# Mutating an antibody Fv against endonuclease III

Target, endonuclease III from Bacillales (possibly a single domain): MDKYRLIELLNNCTELFHKTNSLYQETVNNPKNPSPIVSVYLSEIYTLSEKAKLFLAMNEELAHYEITSLFNFWNDVYFELKEVIGQRDRNTSWLYSKFENYKRQHEIVERMLKDQIQQLN

Starting Fv, with heavy (HC) and light (LC) chains each numbered sequentially: VH: QVQLVQSGAEVKKPGASVKVSCKGSGYTFTRDEMHWVRQAPGQRLEWIGEINPKYLSTKYNQKFKGRVTLTVDISASTAYMELSSLRSEDTAVYYCARVSRDVEGNPLDIWGQGTLVTVSS VL: DVVMTQSPLSLPVTPGEPASISCRSSQSLLVANGENFLNWYLQKPGQSPQLLIYGASNRFSGVPDRFSGSGSGTDFTLKISRVEAEDVGVYYCMQSLLPPYTFGQGTKVEIK

This is the structural model for those sequences.
């Protein structure tokens, strides 16, 4: 197991989480008048997710059920962000619950990857 | 009238598979999630999984370890649950139930009538 | 998994009297916007479950006003102000925040 590939995977997941969280916070904190920039950020997080997924596909030895679950939970946040931003409808519990699921899964994957990296020291 | 109508009771032998259908009417099928729940005799309700008909994303209770497959036929407004490698402990009533995009708390607001699946040798 | 614990598990009641059912979750069901992902169901004998209360405190359409829900975070209560004969059945709380979504053990309400 290459320690530097694990670090790159962790960095990809962390960047995706931070950018997704920033868009989520902007979306839920401005439900009736979102900043016009949120559509740009929606495209940005999609690109980051594809980067992370491609990196994992090219490095199959890093594959793990928890990482697959992370991307599944992220997909639900992304789909719901598209619905809320695109429809300008702020009356949905789905976004709040899907982000909570994603956040908790990110914490699991982050701990798992950090532990694996530490074991290679 | 939002309604979920399920296929009829099934009797199966251990090792077989069962596929239960759930036809939705009175709402936009692709707007809401479809969930599956079972209840074994004398047991509490147990969540099996969910499918989003618009994005075809799925989540499964890990208890079933890949024995469950959820699908939809959007043109027929019908969801399907397939459970493979049946065991006697899979004997239960299987329900489909909807989670509406517009209801706070993500409840299972409308339930099918239930489908009894009996697994016996 | 989030463990949902109901109390009591059996609740014999006299018609016209109040009833109260407690539900506790092993993890908070409250998210940052103030929403609680806790729902209450009634399963009458021989029937599918039916939604009574969603989001901890909101009555579902067609549910009589004698039913009310309260609580937040980890502790929730369903109250029936005056129990009627048609209220007989098993009451379940359900958390809808964290997969796998989980139900309480059920509280069997019956007329004594």
């Amino acid at each position: 197991m290459d320690k530097y590939r694990l670090i790159e995977l962790l960095n990809n997941c962390t960047e995706l989480f931070h950018k997704t969280n920033s868009l989520y916070q902007e979306t839920v904190n401005n439900p009736k008048n979102p900043s016009p920039i949120v559509s740009v950020y929606l495209s940005e997080i999609y690109t980051l997710s594809e980067k992370a997924k491609l990196f994992l596909a090219m490095n199959e030895e890093l594959a793990h059920y928890e990482i697959t679950s992370l991307f599944n939970f992220w997909n639900d946040v992304y789909f719901e962000l598209k619905e809320v931003i695109g429809q300008r409808d702020r009356n949905t519990s789905w976004l709040y619950s899907k982000f909570e699921n994603y956040k908790r899964q990110h914490e699991i994957v982050e701990r798992m990857l950090k532990d694996q990296i530490q074991q290679l020291n | 009238q939002v309604q979920l109508v399920q296929s009829g009771a099934e009797v199966k032998k251990p090792g077989a598979s069962v596929k239960v259908s759930c036809k939705g009417s009175g709402y936009t099928f692709t707007r809401d999630e479809m969930h599956w729940v079972r209840q074994a005799p004398g047991q509490r309700l147990e969540w099996i999984g969910e499918i989003n008909p618009k994005y075809l994303s799925t989540k499964y209770n890990q208890k079933f370890k890949g024995r469950v497959t959820l699908t939809v036929d959007i043109s027929a407004s019908t969801a399907y649950m397939e459970l493979s490698s049946l065991r006697s402990e899979d004997t239960a009533v299987y329900y489909c139930a909807r989670v509406s995009r517009d209801v706070e708390g993500n409840p299972l607001d409308i339930w099918g009538q239930g489908t009894l699946v009996t697994v016996s040798s | 998994d989030v463990v949902m614990t109901q109390s009591p598990l059996s609740l014999p009641v006299t018609p016209g009297e109040p009833a109260s059912i407690s539900c506790r979750s092993s993890q908070s069901l409250l998210v940052a916007n103030g929403e609680n992902f806790l729902n209450w169901y009634l399963q009458k004998p021989g029937q599918s479950p039916q939604l009574l209360i969603y989001g901890a405190s909101n009555r579902f359409s067609g549910v009589p006003d004698r039913f009310s829900g309260s609580g937040s975070g980890t502790d929730f209560t369903l109250k029936i102000s005056r129990v009627e004969a048609e209220d007989v059945g098993v009451y379940y709380c359900m958390q809808s925040l964290l997969p796998p979504y989980t139900f309480g053990q059920g509280t069997k309400v019956e007329i004594k």

All structures and binding effects here are computed, not measured.

## HC p.Tyr55Asp / LC p.Gln27Tyr

Q: HC Tyr55 rests against target Phe79 and Lys82 and hydrogen-bonds to Glu83, while LC Gln27 bonds to target Arg104. What if they become aspartate and tyrosine?

A: The modelled interface deteriorates sharply. HC Asp55 finds no lasting partner, LC Tyr27 only grazes target Glu100, and HC Lys54 loses its salt bridge to target Glu83. A short acid probably suits this partly acidic patch poorly, though either mutation could be responsible.

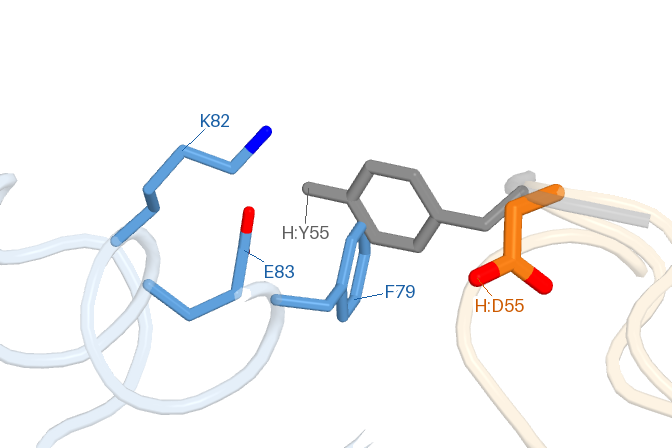
HC p.Tyr55Asp with target Phe79, Lys82 and Glu83 (old side chain gray, new orange, target blue). These views use one predicted model apiece and draw its polar contacts as dashes; some don't hold up in repeat predictions, and the text doesn't count them.

## HC p.Tyr55Trp

Q: How does tryptophan fare in place of HC Tyr55, against target Phe79, Lys82 and Glu83?

A: It is predicted to be harmless, and the starting design remains the reference. The indole lies against the same residues without the Glu83 hydrogen bond, suggesting that the tyrosine hydroxyl is dispensable.

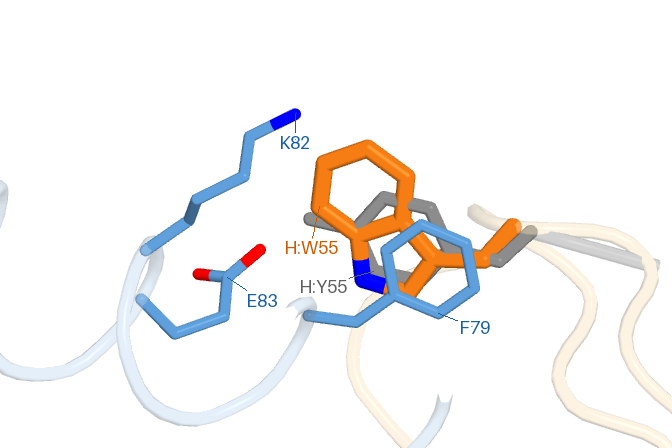
HC p.Tyr55Trp with target Phe79, Lys82 and Glu83.

## HC p.Arg101Glu / LC p.Gln27Trp

Q: HC Arg101 forms a salt bridge with target Glu80 and leans on Glu83 and Trp94. What if it becomes glutamate while LC Gln27, the partner of target Arg104, becomes tryptophan?

A: The pair is expected to reduce affinity. HC Glu101 still meets target Trp94 and bonds through its backbone to Asn91, but the salt bridge is gone, and LC Trp27 holds nothing steadily. Placing an acid among target acids may explain part of the loss.

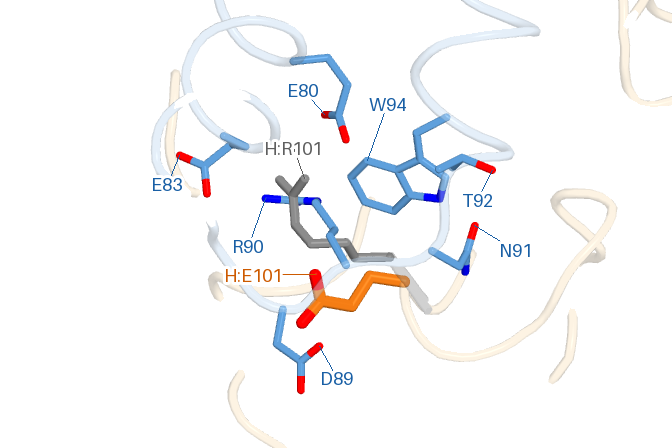
HC p.Arg101Glu with target residues including Glu80, Glu83, Asn91 and Trp94.

## HC p.Asn106Trp / LC p.Glu35Asn

Q: HC Asn106 hydrogen-bonds to target Ser97, and LC Glu35 to target Ser93. What do tryptophan and asparagine do in their places?

A: They are predicted to be very harmful. The Fv can no longer be placed reliably, so no new contacts can be described. Tryptophan may be too bulky here, but this round cannot separate the mutations.

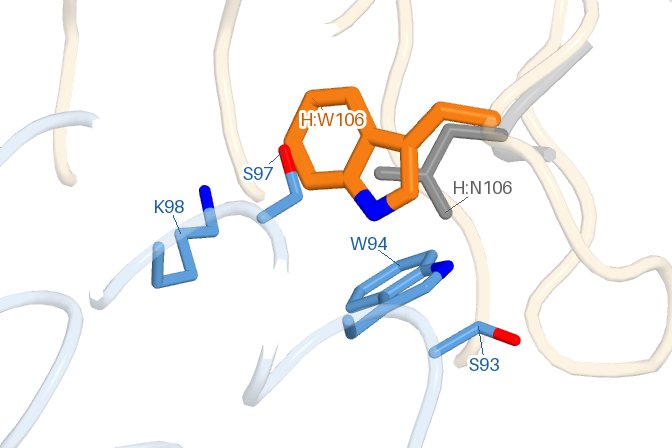
HC p.Asn106Trp with target Ser93, Trp94, Ser97 and Lys98.

## HC p.Asn106Ile

Q: What if HC Asn106, bonded to target Ser97, changes alone to isoleucine?

A: The modelled interface deteriorates severely. The Fv shifts, HC Ile106 merely brushes target Trp94, and HC Glu33 loses target Trp94 and Lys98. The branched side chain may fit badly enough to displace its neighbours, a cost beyond the missing hydrogen bond.

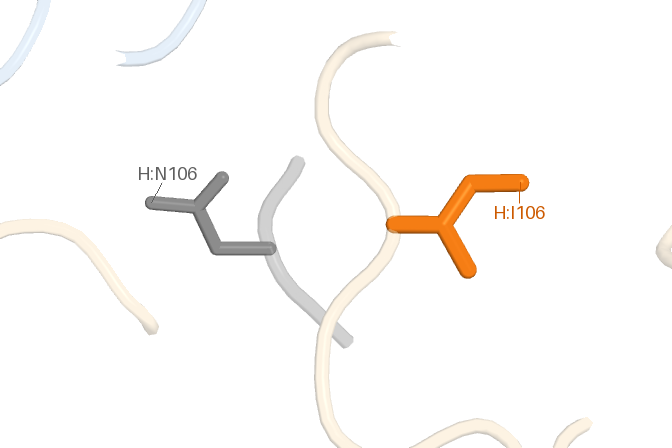
HC p.Asn106Ile, with the old binder overlaid on the new pose and no target residue near enough to draw.

## HC p.Asp102His

Q: HC Asp102 only skims target Asn91. Does histidine make a difference?

A: Predicted affinity is essentially unchanged, and the mutation is not kept. HC His102 skims target Asp89 instead, so the position appears peripheral.

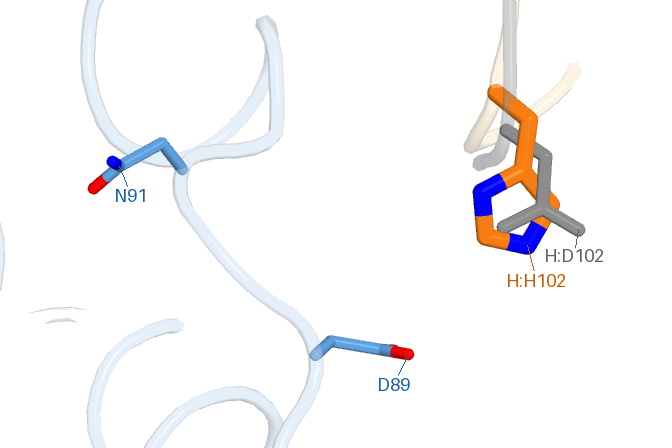
HC p.Asp102His with target Asp89 and Asn91.

## HC p.Tyr55Phe / HC p.Arg101Leu

Q: HC Tyr55 bonds to target Glu83, and HC Arg101 pairs with target Glu80. What happens with phenylalanine and leucine?

A: Together they are expected to reduce affinity greatly. HC Phe55 lies against target Phe79 and Glu83, and HC Leu101 against target Asp89 and Trp94, but the polar links to the glutamates vanish. Since tryptophan at HC 55 gave up its hydrogen bond harmlessly, losing the arginine is the likelier cause.

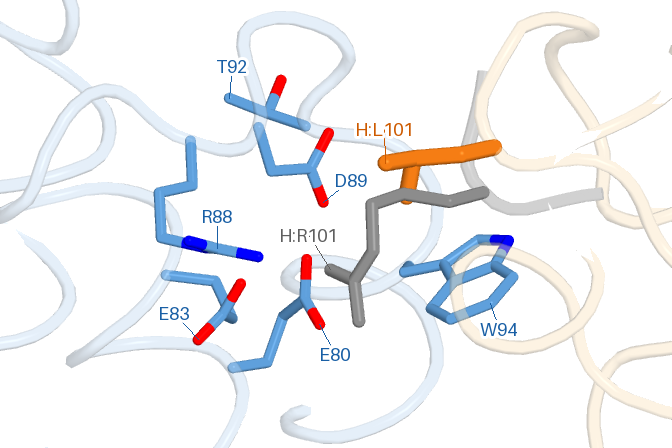
HC p.Arg101Leu with target residues including Glu80, Glu83, Asp89 and Trp94.

## HC p.Glu33Leu / LC p.Leu97Asn

Q: HC Glu33 touches target Trp94 and forms a salt bridge with Lys98, while LC Leu97 covers target Ser97 and Glu100. What if they become leucine and asparagine?

A: This is predicted to be harmful. HC Leu33 keeps only target Trp94, and LC Asn97 only a backbone bond to target Asn101. The lost charge pair and the lost packing could both contribute.

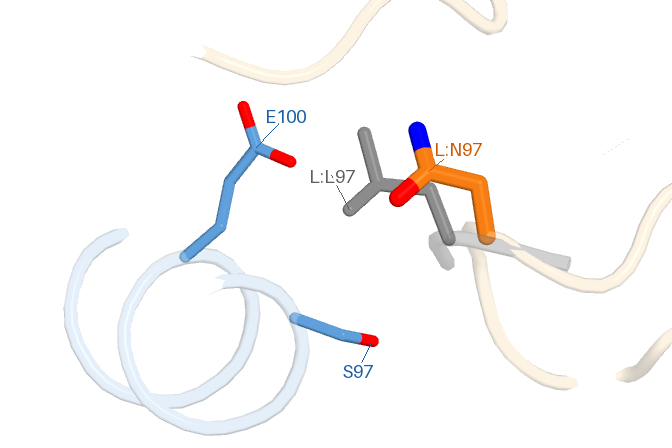
LC p.Leu97Asn with target Ser97 and Glu100.

## HC p.Tyr55Phe / LC p.Glu35His

Q: HC Tyr55 and LC Glu35 hydrogen-bond to target Glu83 and Ser93, respectively. How do phenylalanine and histidine compare?

A: The modelled interface deteriorates. HC Phe55 settles against target Asn75, Asp76 and Phe79, LC His35 hardly reaches target Asn91 and Ser93, and HC Lys54 loses its salt bridge. Weaker polar anchoring is plausible, but neither mutation is tested alone.

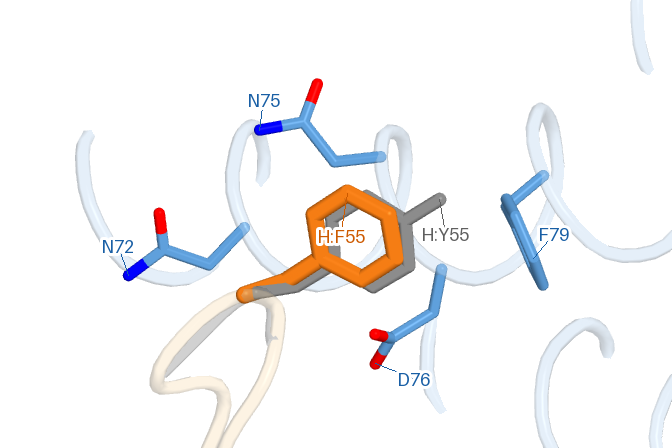
HC p.Tyr55Phe with target Asn72, Asn75, Asp76 and Phe79, the old binder overlaid on the new pose.

## HC p.Ser57Lys

Q: HC Ser57 hydrogen-bonds to target Asp76. What does lysine do there?

A: The modelled interface improves, and this design becomes the reference. HC Lys57 forms a salt bridge with target Asp76, bonds to the side chain and backbone of Asn72, and lies along Asn75 and Phe79. Its reach and positive charge seem to suit this acidic helix, outweighing some lost LC contacts.

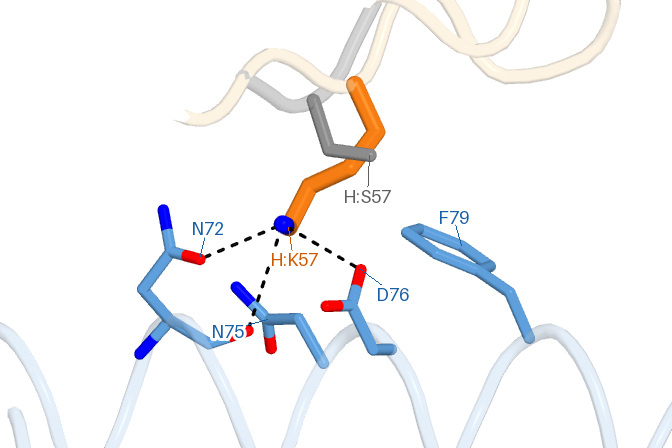
HC p.Ser57Lys with target Asn72, Asn75, Asp76 and Phe79.

## LC p.Ala32Gln

Q: LC Ala32 has no consistent contact with the target. What changes with glutamine?

A: It is predicted to be harmless but no help, so the reference stands. LC Gln32 gains a hydrogen bond to target Gln25, which perhaps only repays the cost of displacing water.

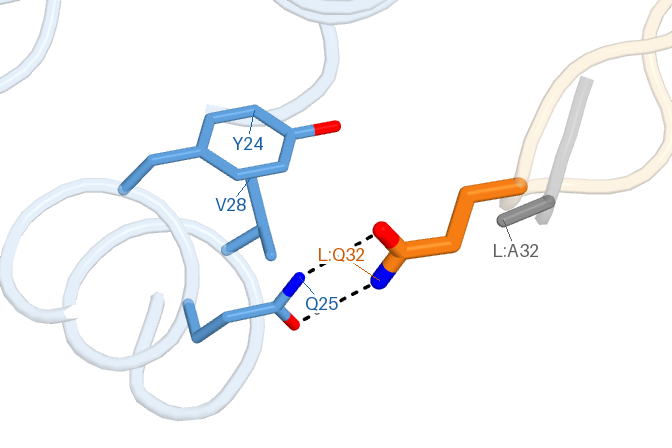
LC p.Ala32Gln with target Tyr24, Gln25 and Val28.

## LC p.Ala32Gln / LC p.Pro99Leu

Q: LC Pro99 sits against target Phe73 and Asn101. What if it becomes leucine while the unengaged LC Ala32 again becomes glutamine?

A: The pair is expected to enhance affinity, and both join HC Lys57 in the reference. LC Leu99 touches target Asn101 and makes backbone hydrogen bonds to it and Arg104, while LC Gln32 engages target Gln25 and Tyr96. Glutamine alone was neutral, so the leucine appears decisive, at least in its company. Removing the proline ring may free the backbone for bonding.

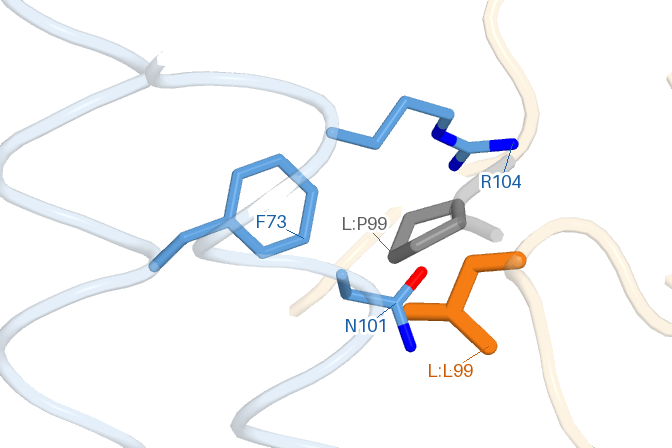
LC p.Pro99Leu with target Phe73, Asn101 and Arg104.

## HC p.Glu104Tyr / HC p.Asn106Val

Q: HC Glu104 grazes target Asn91 and Ser93, and HC Asn106 now contacts target Ser93, Trp94 and Ser97. What follows from tyrosine and valine?

A: The modelled interface holds level, and neither is kept. HC Tyr104 rests on target Asn91 and Ser93, while HC Val106 disengages. The tyrosine may offset a loss, or valine may fit where the larger isoleucine did not.

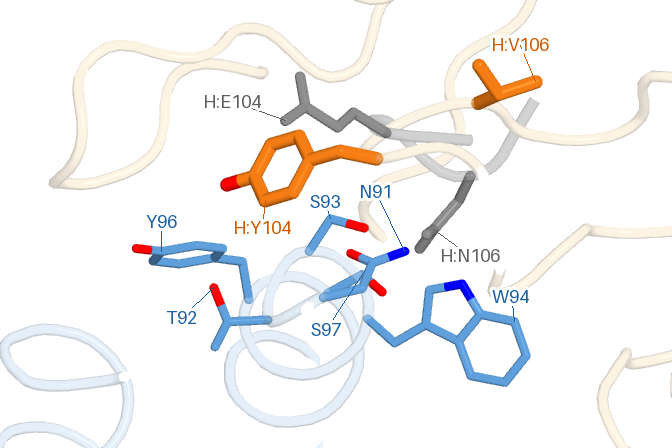
HC p.Glu104Tyr / HC p.Asn106Val with target residues including Asn91, Ser93, Trp94 and Ser97.

## LC p.Leu99Ile

Q: LC Leu99 bonds through its backbone to target Asn101 and Arg104. Does isoleucine behave differently?

A: The swap is predicted to be harmless, and leucine stays. LC Ile99 keeps those bonds and meets target Phe73, suggesting that the backbone matters more than the exact side-chain shape.

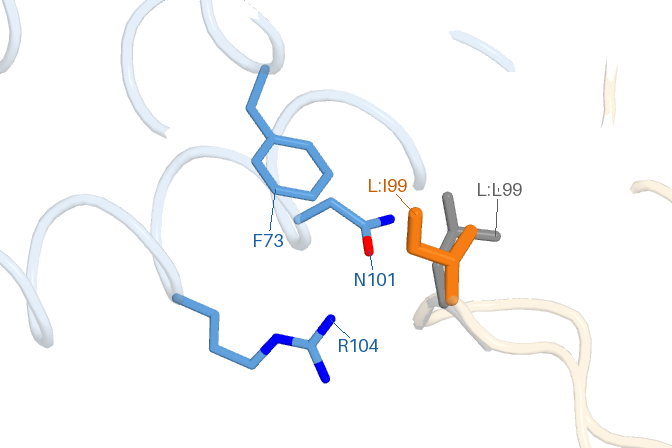
LC p.Leu99Ile with target Phe73, Asn101 and Arg104.

## HC p.Tyr55Arg / LC p.Val31Ala

Q: HC Tyr55 contacts target Phe79 and Glu83, and LC Val31 touches target Tyr96. What about arginine and alanine?

A: Expected affinity hardly moves, leaving the reference in place. HC Arg55 covers target Phe79 and pairs with Asp76, and LC Ala31 still reaches target Tyr96. The new salt bridge may be offset as HC Lys54 and Lys57 lose their bonds to target Glu83 and Asn72.

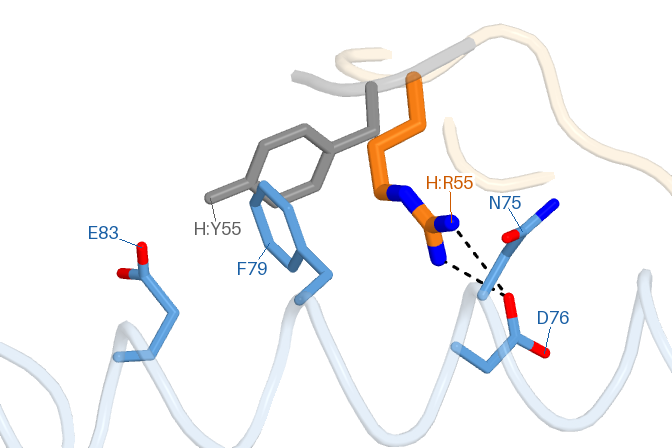
HC p.Tyr55Arg with target Asn75, Asp76, Phe79 and Glu83.

## LC p.Asn33Ser / LC p.Leu98Lys

Q: LC Asn33 touches target Tyr96, and LC Leu98 lies across target Glu100, Asn101 and Arg104. How do serine and lysine fare?

A: The combination is predicted to be harmful. LC Ser33 retains its contact, but LC Lys98 only brushes the leucine's partners. Lost packing and a positive charge near target Arg104 make lysine the likelier cause, though it is not tested alone.

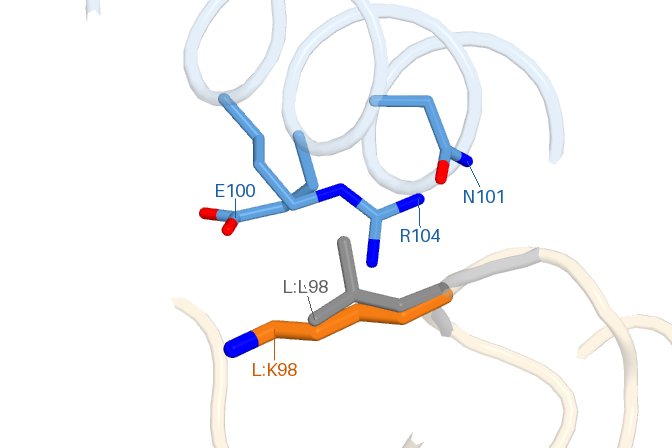
LC p.Leu98Lys with target Glu100, Asn101 and Arg104.

## HC p.Asp32Glu

Q: HC Asp32 makes glancing contact with target Trp94. What does the longer glutamate do?

A: It is predicted to be neutral and is not kept. The contact stays faint, so the extra length apparently reaches nothing useful.

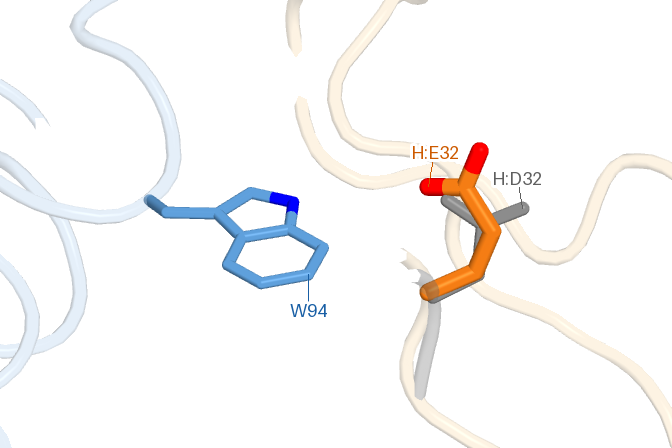
HC p.Asp32Glu with target Trp94.

## The final design

The best design carries HC p.Ser57Lys / LC p.Ala32Gln / LC p.Pro99Leu. Its interface is modelled with confidence and is predicted to be far better than the starting one.

Final sequence: VH: QVQLVQSGAEVKKPGASVKVSCKGSGYTFTRDEMHWVRQAPGQRLEWIGEINPKYLKTKYNQKFKGRVTLTVDISASTAYMELSSLRSEDTAVYYCARVSRDVEGNPLDIWGQGTLVTVSS VL: DVVMTQSPLSLPVTPGEPASISCRSSQSLLVQNGENFLNWYLQKPGQSPQLLIYGASNRFSGVPDRFSGSGSGTDFTLKISRVEAEDVGVYYCMQSLLLPYTFGQGTKVEIK

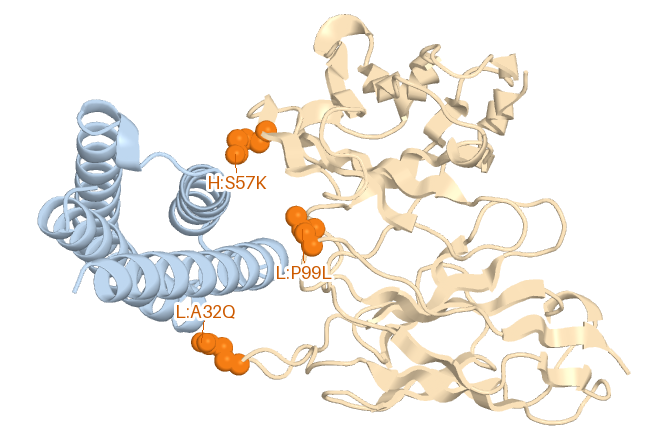
The final complex, with the target pale blue, the binder pale orange and the changed side chains as orange spheres.

## What this target wants from a binder

The predictions favor long, positive side chains facing the target's acidic helix: HC Lys57 and Lys59 at target Asp76, HC Arg101 at target Glu80, and HC Lys54 at target Glu83. HC 55 suits a large residue covering target Phe79, such as tyrosine or tryptophan, and possibly arginine.

Along the target helix running from Ser93 to Arg104, they favor HC Glu33 opposite target Lys98, a compact HC Asn106, and LC Glu35 bonding to target Ser93. Leucines at LC 97 and 98 supply packing. Leucine or isoleucine at LC 99, modelled alongside LC Gln32, allows backbone bonds to target Asn101 and Arg104.

The clearest things to avoid are isoleucine at HC 106 and a return to HC Ser57 or LC Pro99. Paired mutations also argue, less directly, against an acid at HC 55, tryptophan at HC 106, polar residues at LC 97 or 98, and replacing HC Glu33, HC Arg101 or LC Glu35.